# Side-chain swaps in a minibinder against RidA

The target is the enamine deaminase RidA from Pseudomonadota.

Target sequence: MTAKRQNISSGSKFEEAFGYSRAVKVGETVYISGTIGMNFATGEVSADPVEQLRQVIRNIEPALKEAGSSLKDVVQITTYVTAPEVFQAIGPELGKIFGDIRPTNAALVVAFPVPDVTVEISATAVIGCGS

Starting minibinder sequence: GRDLTDEEFRRALERLKRVFRRAARRHGLTLRFSPDSIAGAIRRAARGKLRNADSFPPFYRDYAAEIRRLARAIARYVERKYRPGQ

In silico complex, binder last:
Amino acid sequence: MTAKRQNISSGSKFEEAFGYSRAVKVGETVYISGTIGMNFATGEVSADPVEQLRQVIRNIEPALKEAGSSLKDVVQITTYVTAPEVFQAIGPELGKIFGDIRPTNAALVVAFPVPDVTVEISATAVIGCGS
Amino acid sequence: GRDLTDEEFRRALERLKRVFRRAARRHGLTLRFSPDSIAGAIRRAARGKLRNADSFPPFYRDYAAEIRRLARAIARYVERKYRPGQ
């Protein structure tokens, strides 16, 4: 009856180098690492925080799919932004993405070590809970 | 040369983290120090996005050269160590 662990990679060499996964599935639960709004193929970060949020979601969704889950199953997010006005700017888009899902959310103002990143999200999903 | 040993990589990564913490403390900022955000800084350095002080947020400006040097060395190590077969 021990739940089996599945480490889910986005294919990044830095995940191996730094010893972390995009997501980890254990039983019905998917834990998603803090994920920044960078296009990892190009290294580009949009100046628009709304587009950074969209990129965070694009970076998270493949890992949810590999786990047998989707955004509908997300029960908890933590939203890290570089200023209160960044959160105000992304608020309507969060409502569009999560308006029917309504996960818990804590929002924090932080600095990131990477230039131009203004949005990062960590998340937890419970597979099948959003049906 | 250009290629770090495994031990030099670990020291370079810890030094890079200390530089970021120092910069954030100097400006009274809470640093979100996630692996993704560190990797992001390294990716941008490897692609030439950290070429001069004007490419950094103001609170990192004084450390730009050291961040760039460390990040480039780390990026080369990661590319060498984790490259698929020739």
């Amino acid at each position: 009856m021990t739940a089996k662990r599945q480490n889910i990679s986005s294919g990044s060499k830095f995940e191996e180098a730094f010893g972390y996964s995009r997501a980890v599935k254990v039983g019905e639960t998917v834990y998603i690492s803090g994920t920044i709004g960078m296009n990892f193929a190009t290294g580009e970060v949009s100046a628009d925080p709304v587009e950074q949020l969209r990129q965070v979601i694009r970076n998270i969704e493949p890992a949810l799919k590999e786990a047998g889950s989707s955004l509908k199953d997300v029960v908890q997010i933590t939203t890290y932004v570089t200023a209160p006005e960044v959160f105000q700017a992304i608020g309507p888009e969060l409502g569009k993405i999560f308006g029917d899902i309504r996960p818990t959310n804590a929002a924090l103002v932080v600095a990131f070590p990477v230039p131009d990143v203004t949005v990062e999200i960590s998340a937890t999903a419970v597979i099948g809970c959003g049906s | 040369g250009r290629d770090l040993t495994d031990e030099e990589f670990r020291r370079a990564l810890e030094r890079l983290k200390r530089v970021f913490r120092r910069a954030a403390r100097r400006h009274g900022l809470t640093l979100r120090f996630s692996p993704d955000s560190i990797a992001g800084a390294i990716r941008r350095a490897a692609r030439g996005k950290l070429r001069n002080a004007d490419s950094f947020p103001p609170f990192y400006r004084d450390y730009a050269a050291e961040i760039r040097r460390l990040a480039r060395a780390i990026a080369r190590y990661v590319e060498r160590k984790y490259r698929p077969g020739q």

Every structure and every change in binding described here is a computational prediction, unconfirmed by experiment.

## Leucine 29 to lysine

Swapping the binder's leucine 29 to lysine leaves predicted binding essentially unchanged. This loop residue rests against the target's Ala111 in either form, so the hydrocarbon stretch of lysine can probably stand in for leucine. The starting design remains the baseline, the best design so far, from which each mutant is made.

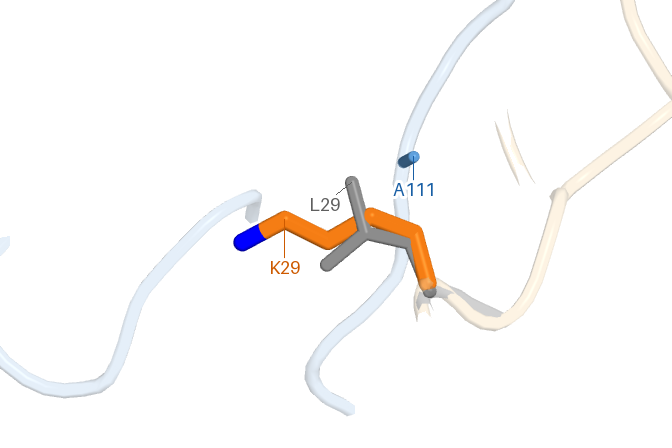
Leucine 29 to lysine beside the target's Ala111, with the old side chain gray, the new one orange and the target blue. Dashes in these pictures mark polar contacts in a single prediction; the description keeps to bonds found in a majority of the models.

## Arginine 47 to glutamine

Changing arginine 47 to glutamine gives a mutant that scores about level with the baseline, which stays. From helix 2, the arginine hydrogen-bonds to the backbone of the target's Ala41 and lies against Thr42. Glutamine only grazes Thr42 and Gly43, suggesting that the lost bond contributes little.

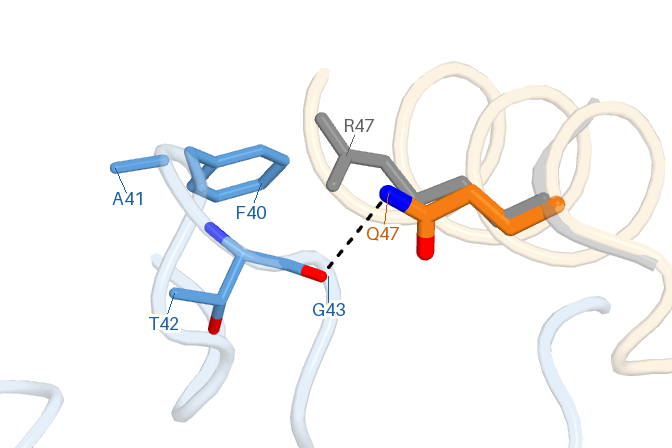
Arginine 47 to glutamine, with the target's Phe40 through Gly43.

## Valine 78 to glutamine

Computed binding goes down sharply on swapping valine 78 to glutamine, and the mutant is dropped. Valine, in helix 3, fits against Lys13, Phe14 and Ala17 on a target helix. Glutamine keeps only Phe14, and the binder's Phe9 also loses the target's Phe18. A likely reason is that a polar amide gives up water here and finds no compensating partner on the largely nonpolar surface.

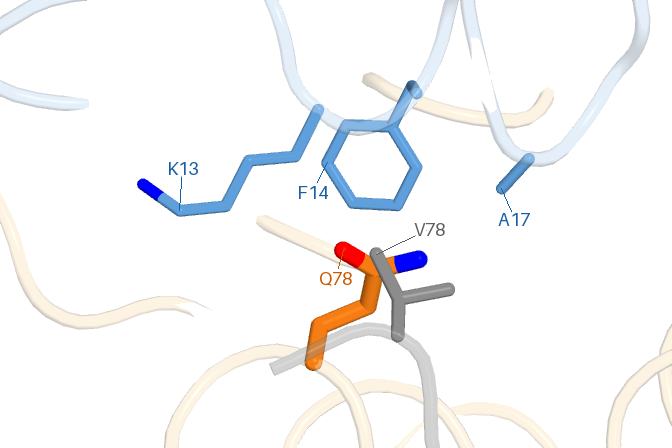
Valine 78 to glutamine, with the target's Lys13, Phe14 and Ala17.

## Threonine 30 to tyrosine and proline 35 to tyrosine

The mutant combining threonine 30 to tyrosine with proline 35 to tyrosine is predicted to bind worse, so neither swap is kept. Loop residue 30 retains its backbone hydrogen bond with the target's Ala111 and adds contact with Val110. Residue 35, in helix 2, now reaches the target's Phe18 as well as Tyr20. Elsewhere, the binder's Phe56 loses the target's Pro115. The large rings may disturb the surrounding fit, but their effects cannot be separated.

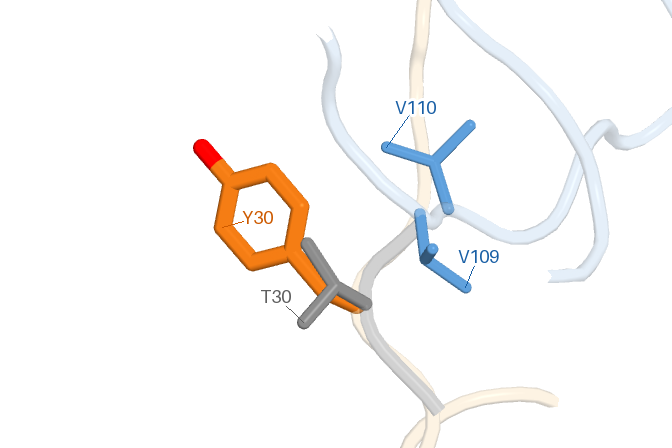
Threonine 30 to tyrosine, with the target's Val109 and Val110.

## Proline 35 to glycine and arginine 83 to glycine

With proline 35 to glycine and arginine 83 to glycine, predicted binding is improved, and this mutant becomes the baseline. Where proline leaned on the target's Tyr20, the backbones of the binder's Gly35 and Asp36 now hydrogen-bond to it. Loop residue 83 only brushes the target's Lys13 before and after. Glycine allows backbone angles that other residues resist, which could help at either site, so the credit belongs to the pair.

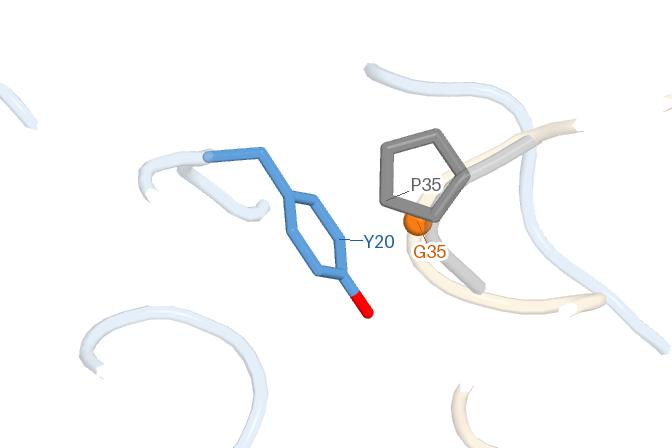
Proline 35 to glycine, with the target's Tyr20.

## Arginine 44 to methionine and tyrosine 60 to leucine

Together, arginine 44 to methionine and tyrosine 60 to leucine score above the baseline, and both are carried forward. In helix 2, residue 44 gives up a salt bridge to the target's Asp116 and a hydrogen bond to the Gly43 backbone. Methionine keeps the target's Met38, Val45 and Pro115 and adds Val114. Loop residue 60 shifts from the target's Pro115 to Pro113. Nonpolar side chains plausibly suit this hydrophobic patch, although neither swap is tested alone.

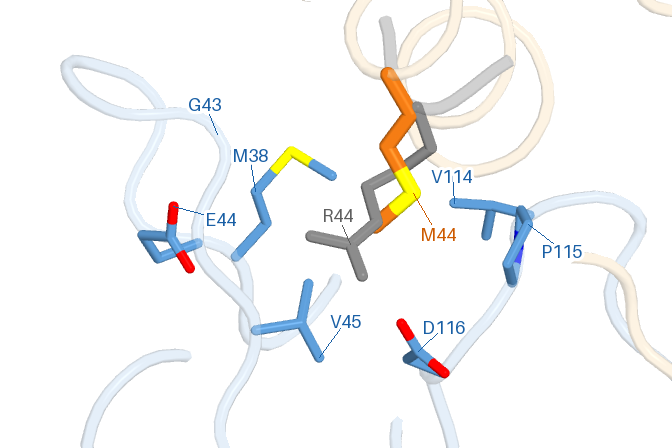
Arginine 44 to methionine, with target residues including Met38, Val45, Val114, Pro115 and Asp116.

## Leucine 31 to isoleucine and glycine 35 to isoleucine

Predicted binding is reduced when leucine 31 to isoleucine accompanies glycine 35 to isoleucine, and the baseline stands. In the loop, Ile31 touches the target's Ala111 in addition to Pro113. Ile35 meets the target's Phe18 and Tyr20, but the backbone hydrogen bonds to Tyr20 disappear and the binder's Ile38 loses Phe18. Isoleucine branches close to the backbone and may be awkward at either position.

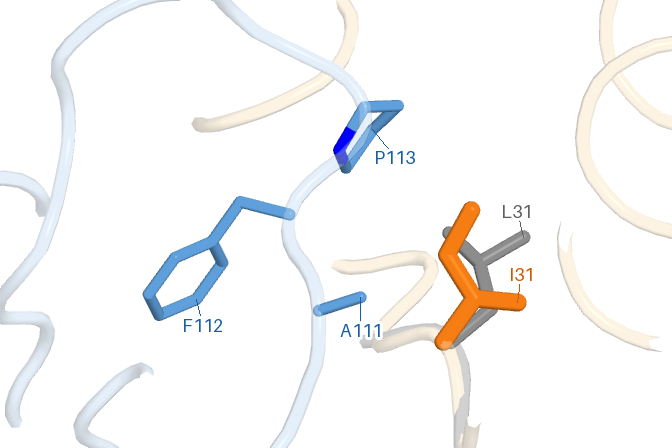
Leucine 31 to isoleucine, with the target's Ala111, Phe112 and Pro113.

## Glycine 35 to proline

Returning glycine 35 to proline makes no appreciable difference to computed binding, so glycine stays. Proline again rests on the target's Tyr20, and the backbone hydrogen bonds to that residue vanish. Those bonds therefore seem dispensable. The earlier gain may owe something to Gly83, though the baseline has changed since then.

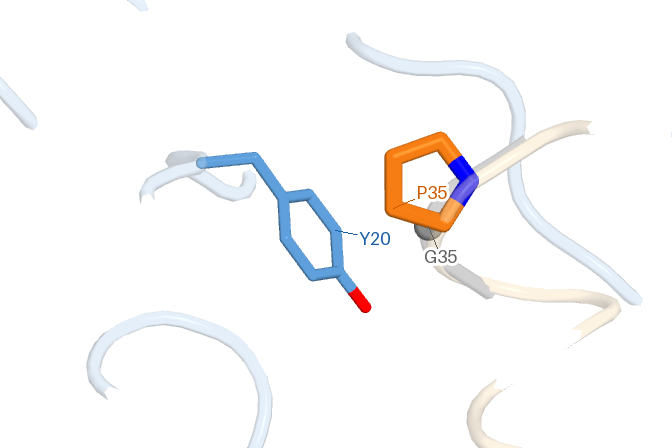
Glycine 35 to proline, with the target's Tyr20.

## Tyrosine 82 to leucine

The swap of tyrosine 82 to leucine scores below the baseline and is discarded. Tyrosine, in helix 3, covers the target's Glu16 and Ala17. Leucine keeps both and also touches Lys13, while the binder's Gly85 loses its backbone hydrogen bond to that lysine. The contacts give no clear explanation, though a flat ring may help position the binder's tail.

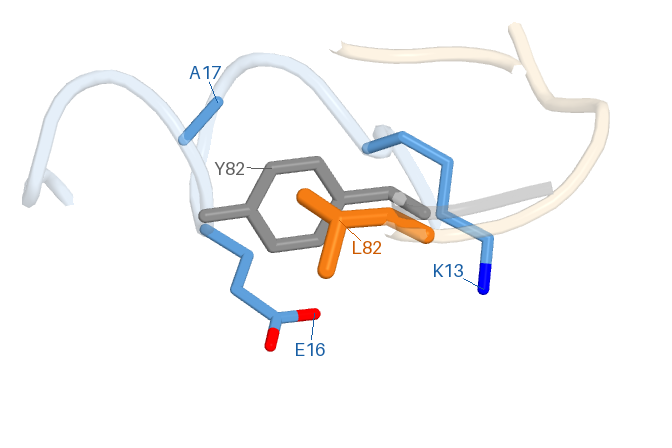
Tyrosine 82 to leucine, with the target's Lys13, Glu16 and Ala17.

## Methionine 44 to isoleucine

After swapping methionine 44 to isoleucine, the design is predicted to bind about as well as before, and methionine is retained. The shorter isoleucine holds the target's Met38 and Pro115 but loses Val45 and Val114. Covering part of this patch with an aliphatic side chain appears to be enough.

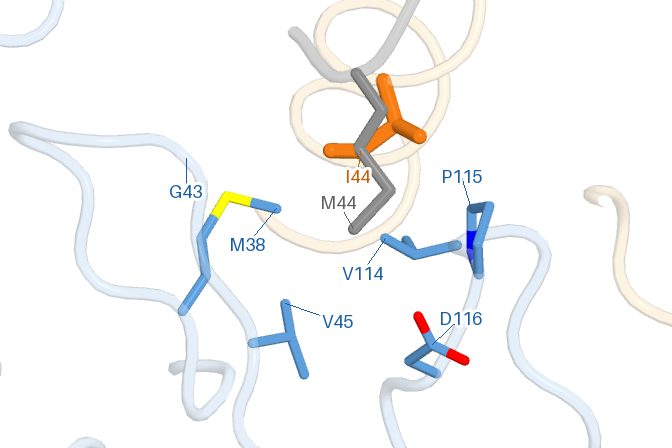
Methionine 44 to isoleucine, with target residues including Met38, Val45, Val114 and Pro115.

## Leucine 31 to valine and methionine 44 to phenylalanine

Pairing leucine 31 to valine with methionine 44 to phenylalanine sends computed binding down, and both are set aside. Valine preserves the contact with the target's Pro113. Phenylalanine keeps only the target's Pro115, losing even Met38, which isoleucine held. The rigid ring may fit poorly, but shortening residue 31 could also be responsible.

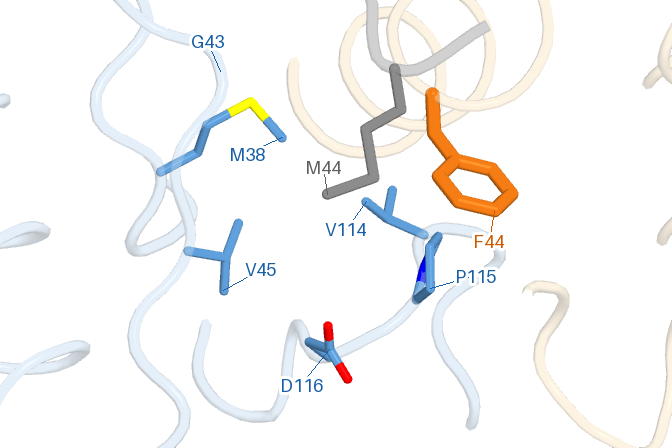
Methionine 44 to phenylalanine, with target residues including Met38, Val45, Val114 and Pro115.

## Valine 78 to isoleucine

Predicted binding is practically unchanged by valine 78 to isoleucine, so the baseline keeps valine. Isoleucine maintains contact with the target's Lys13, Phe14 and Ala17 and extends to Phe18. Set beside the glutamine mutant, this suggests that nonpolar character matters more here than a little extra reach.

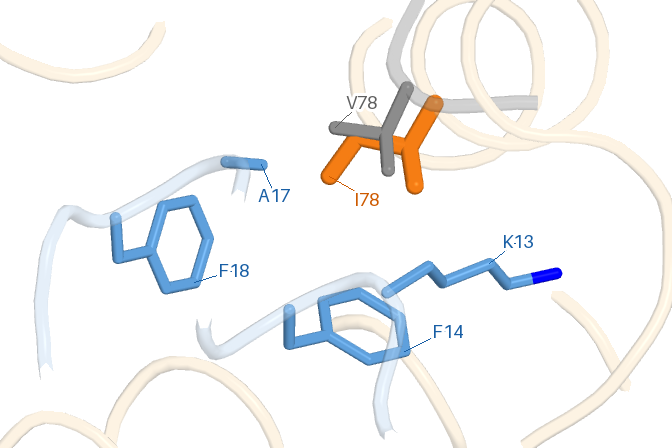
Valine 78 to isoleucine, with the target's Lys13, Phe14, Ala17 and Phe18.

## Aspartate 36 to tyrosine

The mutant carrying aspartate 36 to tyrosine is predicted to bind more weakly and is not kept. From helix 2, aspartate forms a salt bridge with the target's Arg22 and hydrogen bonds with the target's Tyr20 and Ile36 backbone. Tyrosine replaces this network with a hydrogen bond to the target's Glu15 and broad contact that includes Tyr20, Arg22 and Phe40. The added surface apparently cannot make up for a compact negative charge among matching polar partners.

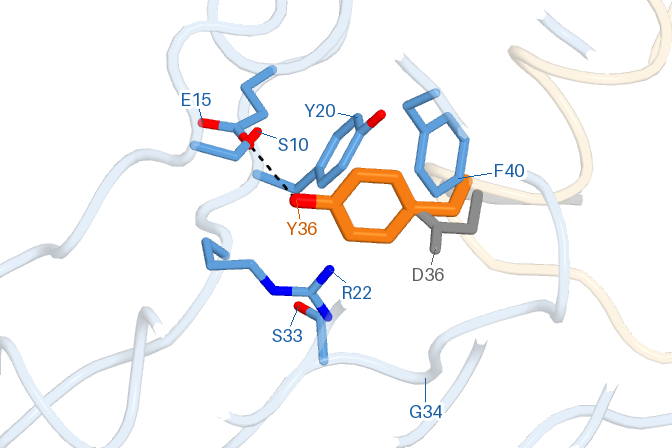
Aspartate 36 to tyrosine, with target residues including Glu15, Tyr20, Arg22 and Phe40.

## Alanine 41 to leucine

Computed binding goes up with alanine 41 to leucine, which enters the baseline. This helix 2 residue touches the target's Val114 before and after, while the binder's Met44 loses the target's Val45. These contacts alone do not account for the gain. Leucine may simply bury more nonpolar surface beside Val114 than a methyl group can.

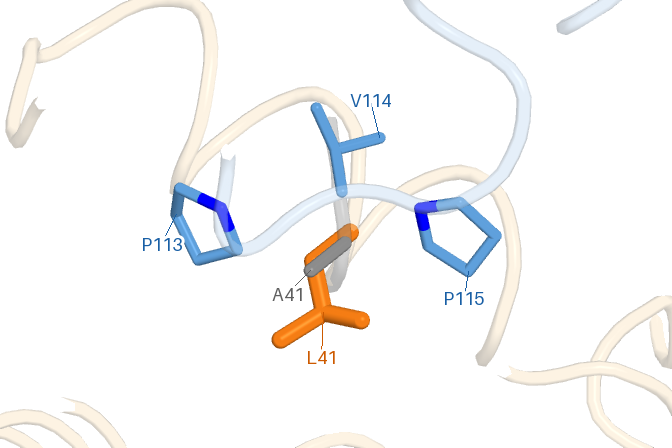
Alanine 41 to leucine, with the target's Pro113, Val114 and Pro115.

## Alanine 39 to leucine

Swapping alanine 39 to leucine reduces predicted binding, so alanine stays. Its methyl group projects from helix 2 against the target's Phe14 and Phe18. Leucine keeps Phe14 but trades Phe18 for Tyr20 and Phe40, and the binder's Arg43 loses its hydrogen bond to the target's Ser12. Space is probably tighter here than at position 41, where the same swap helped.

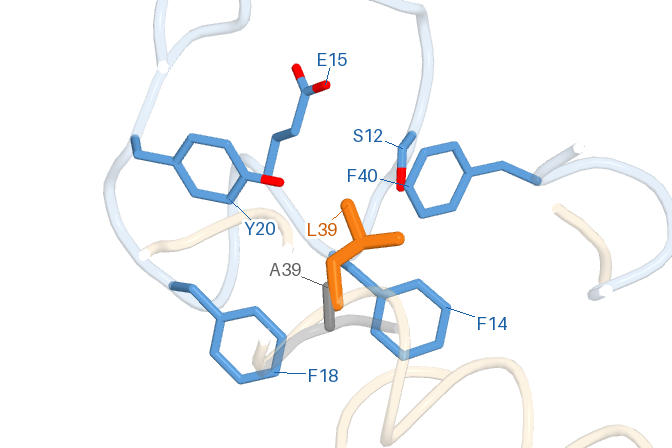
Alanine 39 to leucine, with target residues including Phe14, Phe18, Tyr20 and Phe40.

## Phenylalanine 33 to leucine

With phenylalanine 33 to leucine, the design is predicted to bind more tightly and becomes the baseline. The loop phenylalanine makes only glancing contact with the target's Pro113, whereas leucine settles against it. The binder's Gly35 also forms a backbone hydrogen bond to the target's Tyr20, and the binder's Phe59 reaches the target's Phe112. The smaller side chain may let the loop sit more snugly.

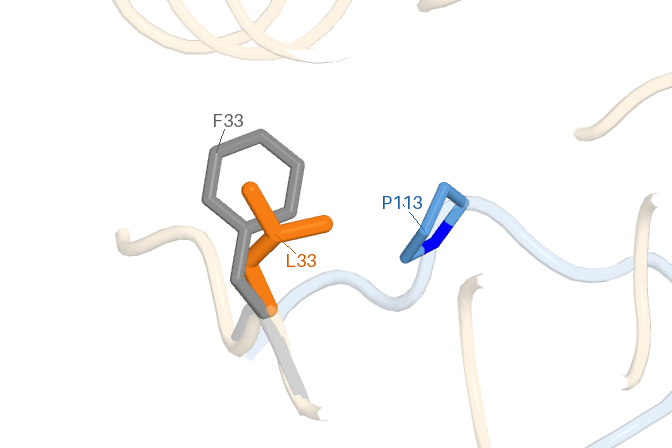
Phenylalanine 33 to leucine, with the target's Pro113.

## Arginine 47 to aspartate

Changing arginine 47 to aspartate leaves computed binding about where it was, and the swap is not adopted. In this baseline, arginine hydrogen-bonds to the backbone of the target's Thr42 and lies along Thr42 and Gly43. Aspartate scarcely reaches either. As with glutamine, the position seems permissive, even when its charge is reversed.

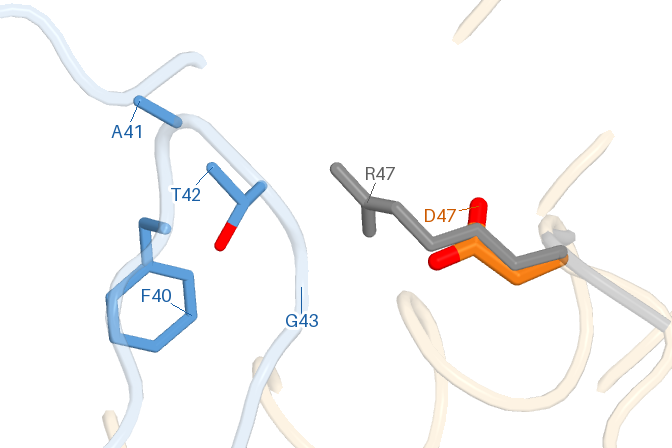
Arginine 47 to aspartate, with the target's Phe40 through Gly43.

## The resulting design

The best design overall carries phenylalanine 33 to leucine, proline 35 to glycine, alanine 41 to leucine, arginine 44 to methionine, tyrosine 60 to leucine and arginine 83 to glycine. It is predicted to bind far better than the start, and its interface is modelled with confidence.

Final sequence: GRDLTDEEFRRALERLKRVFRRAARRHGLTLRLSGDSIAGLIRMAARGKLRNADSFPPFLRDYAAEIRRLARAIARYVERKYGPGQ

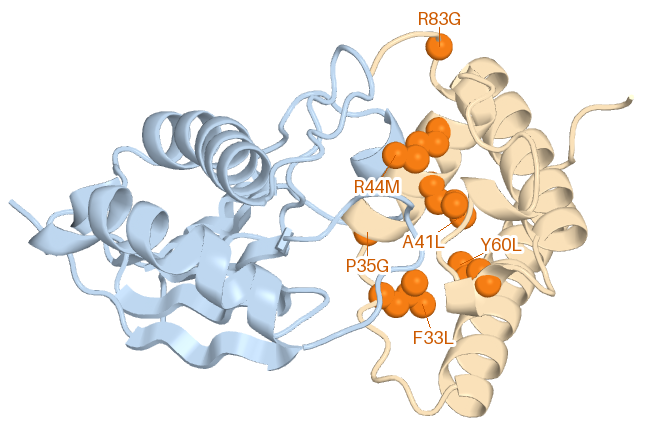
The whole final complex, with the target pale blue, the binder pale orange and side chains that differ from the start as orange spheres.

## What RidA wants from a binder

The predictions favor aliphatic side chains against the target's loop from Pro113 to Pro115. The binder's Leu33 and Leu41 each help individually, and Met44 and Leu60 help as a pair, with isoleucine an acceptable alternative at 44.

Against the target helix bearing Phe14, Ala17 and Phe18, they favor a small residue at binder position 39, valine or isoleucine at 78, and tyrosine over leucine at 82. They also favor keeping the binder's Asp36 as a polar anchor to the target's Tyr20 and Arg22. The binder's Arg32 bonds to the target's Tyr80, Ala111 and Glu120 in both the starting and final models, though no swap tests its importance.

Binder positions 29 and 47 tolerate the swaps tried, and 35 accepts glycine or proline. Larger residues at 35, branching next to the backbone at 31, and rings at 30 or 44 deserve caution, though each appears only in a double mutant. The predictions argue against leucine at 39, tyrosine at 36 and, most strongly, polar glutamine at 78.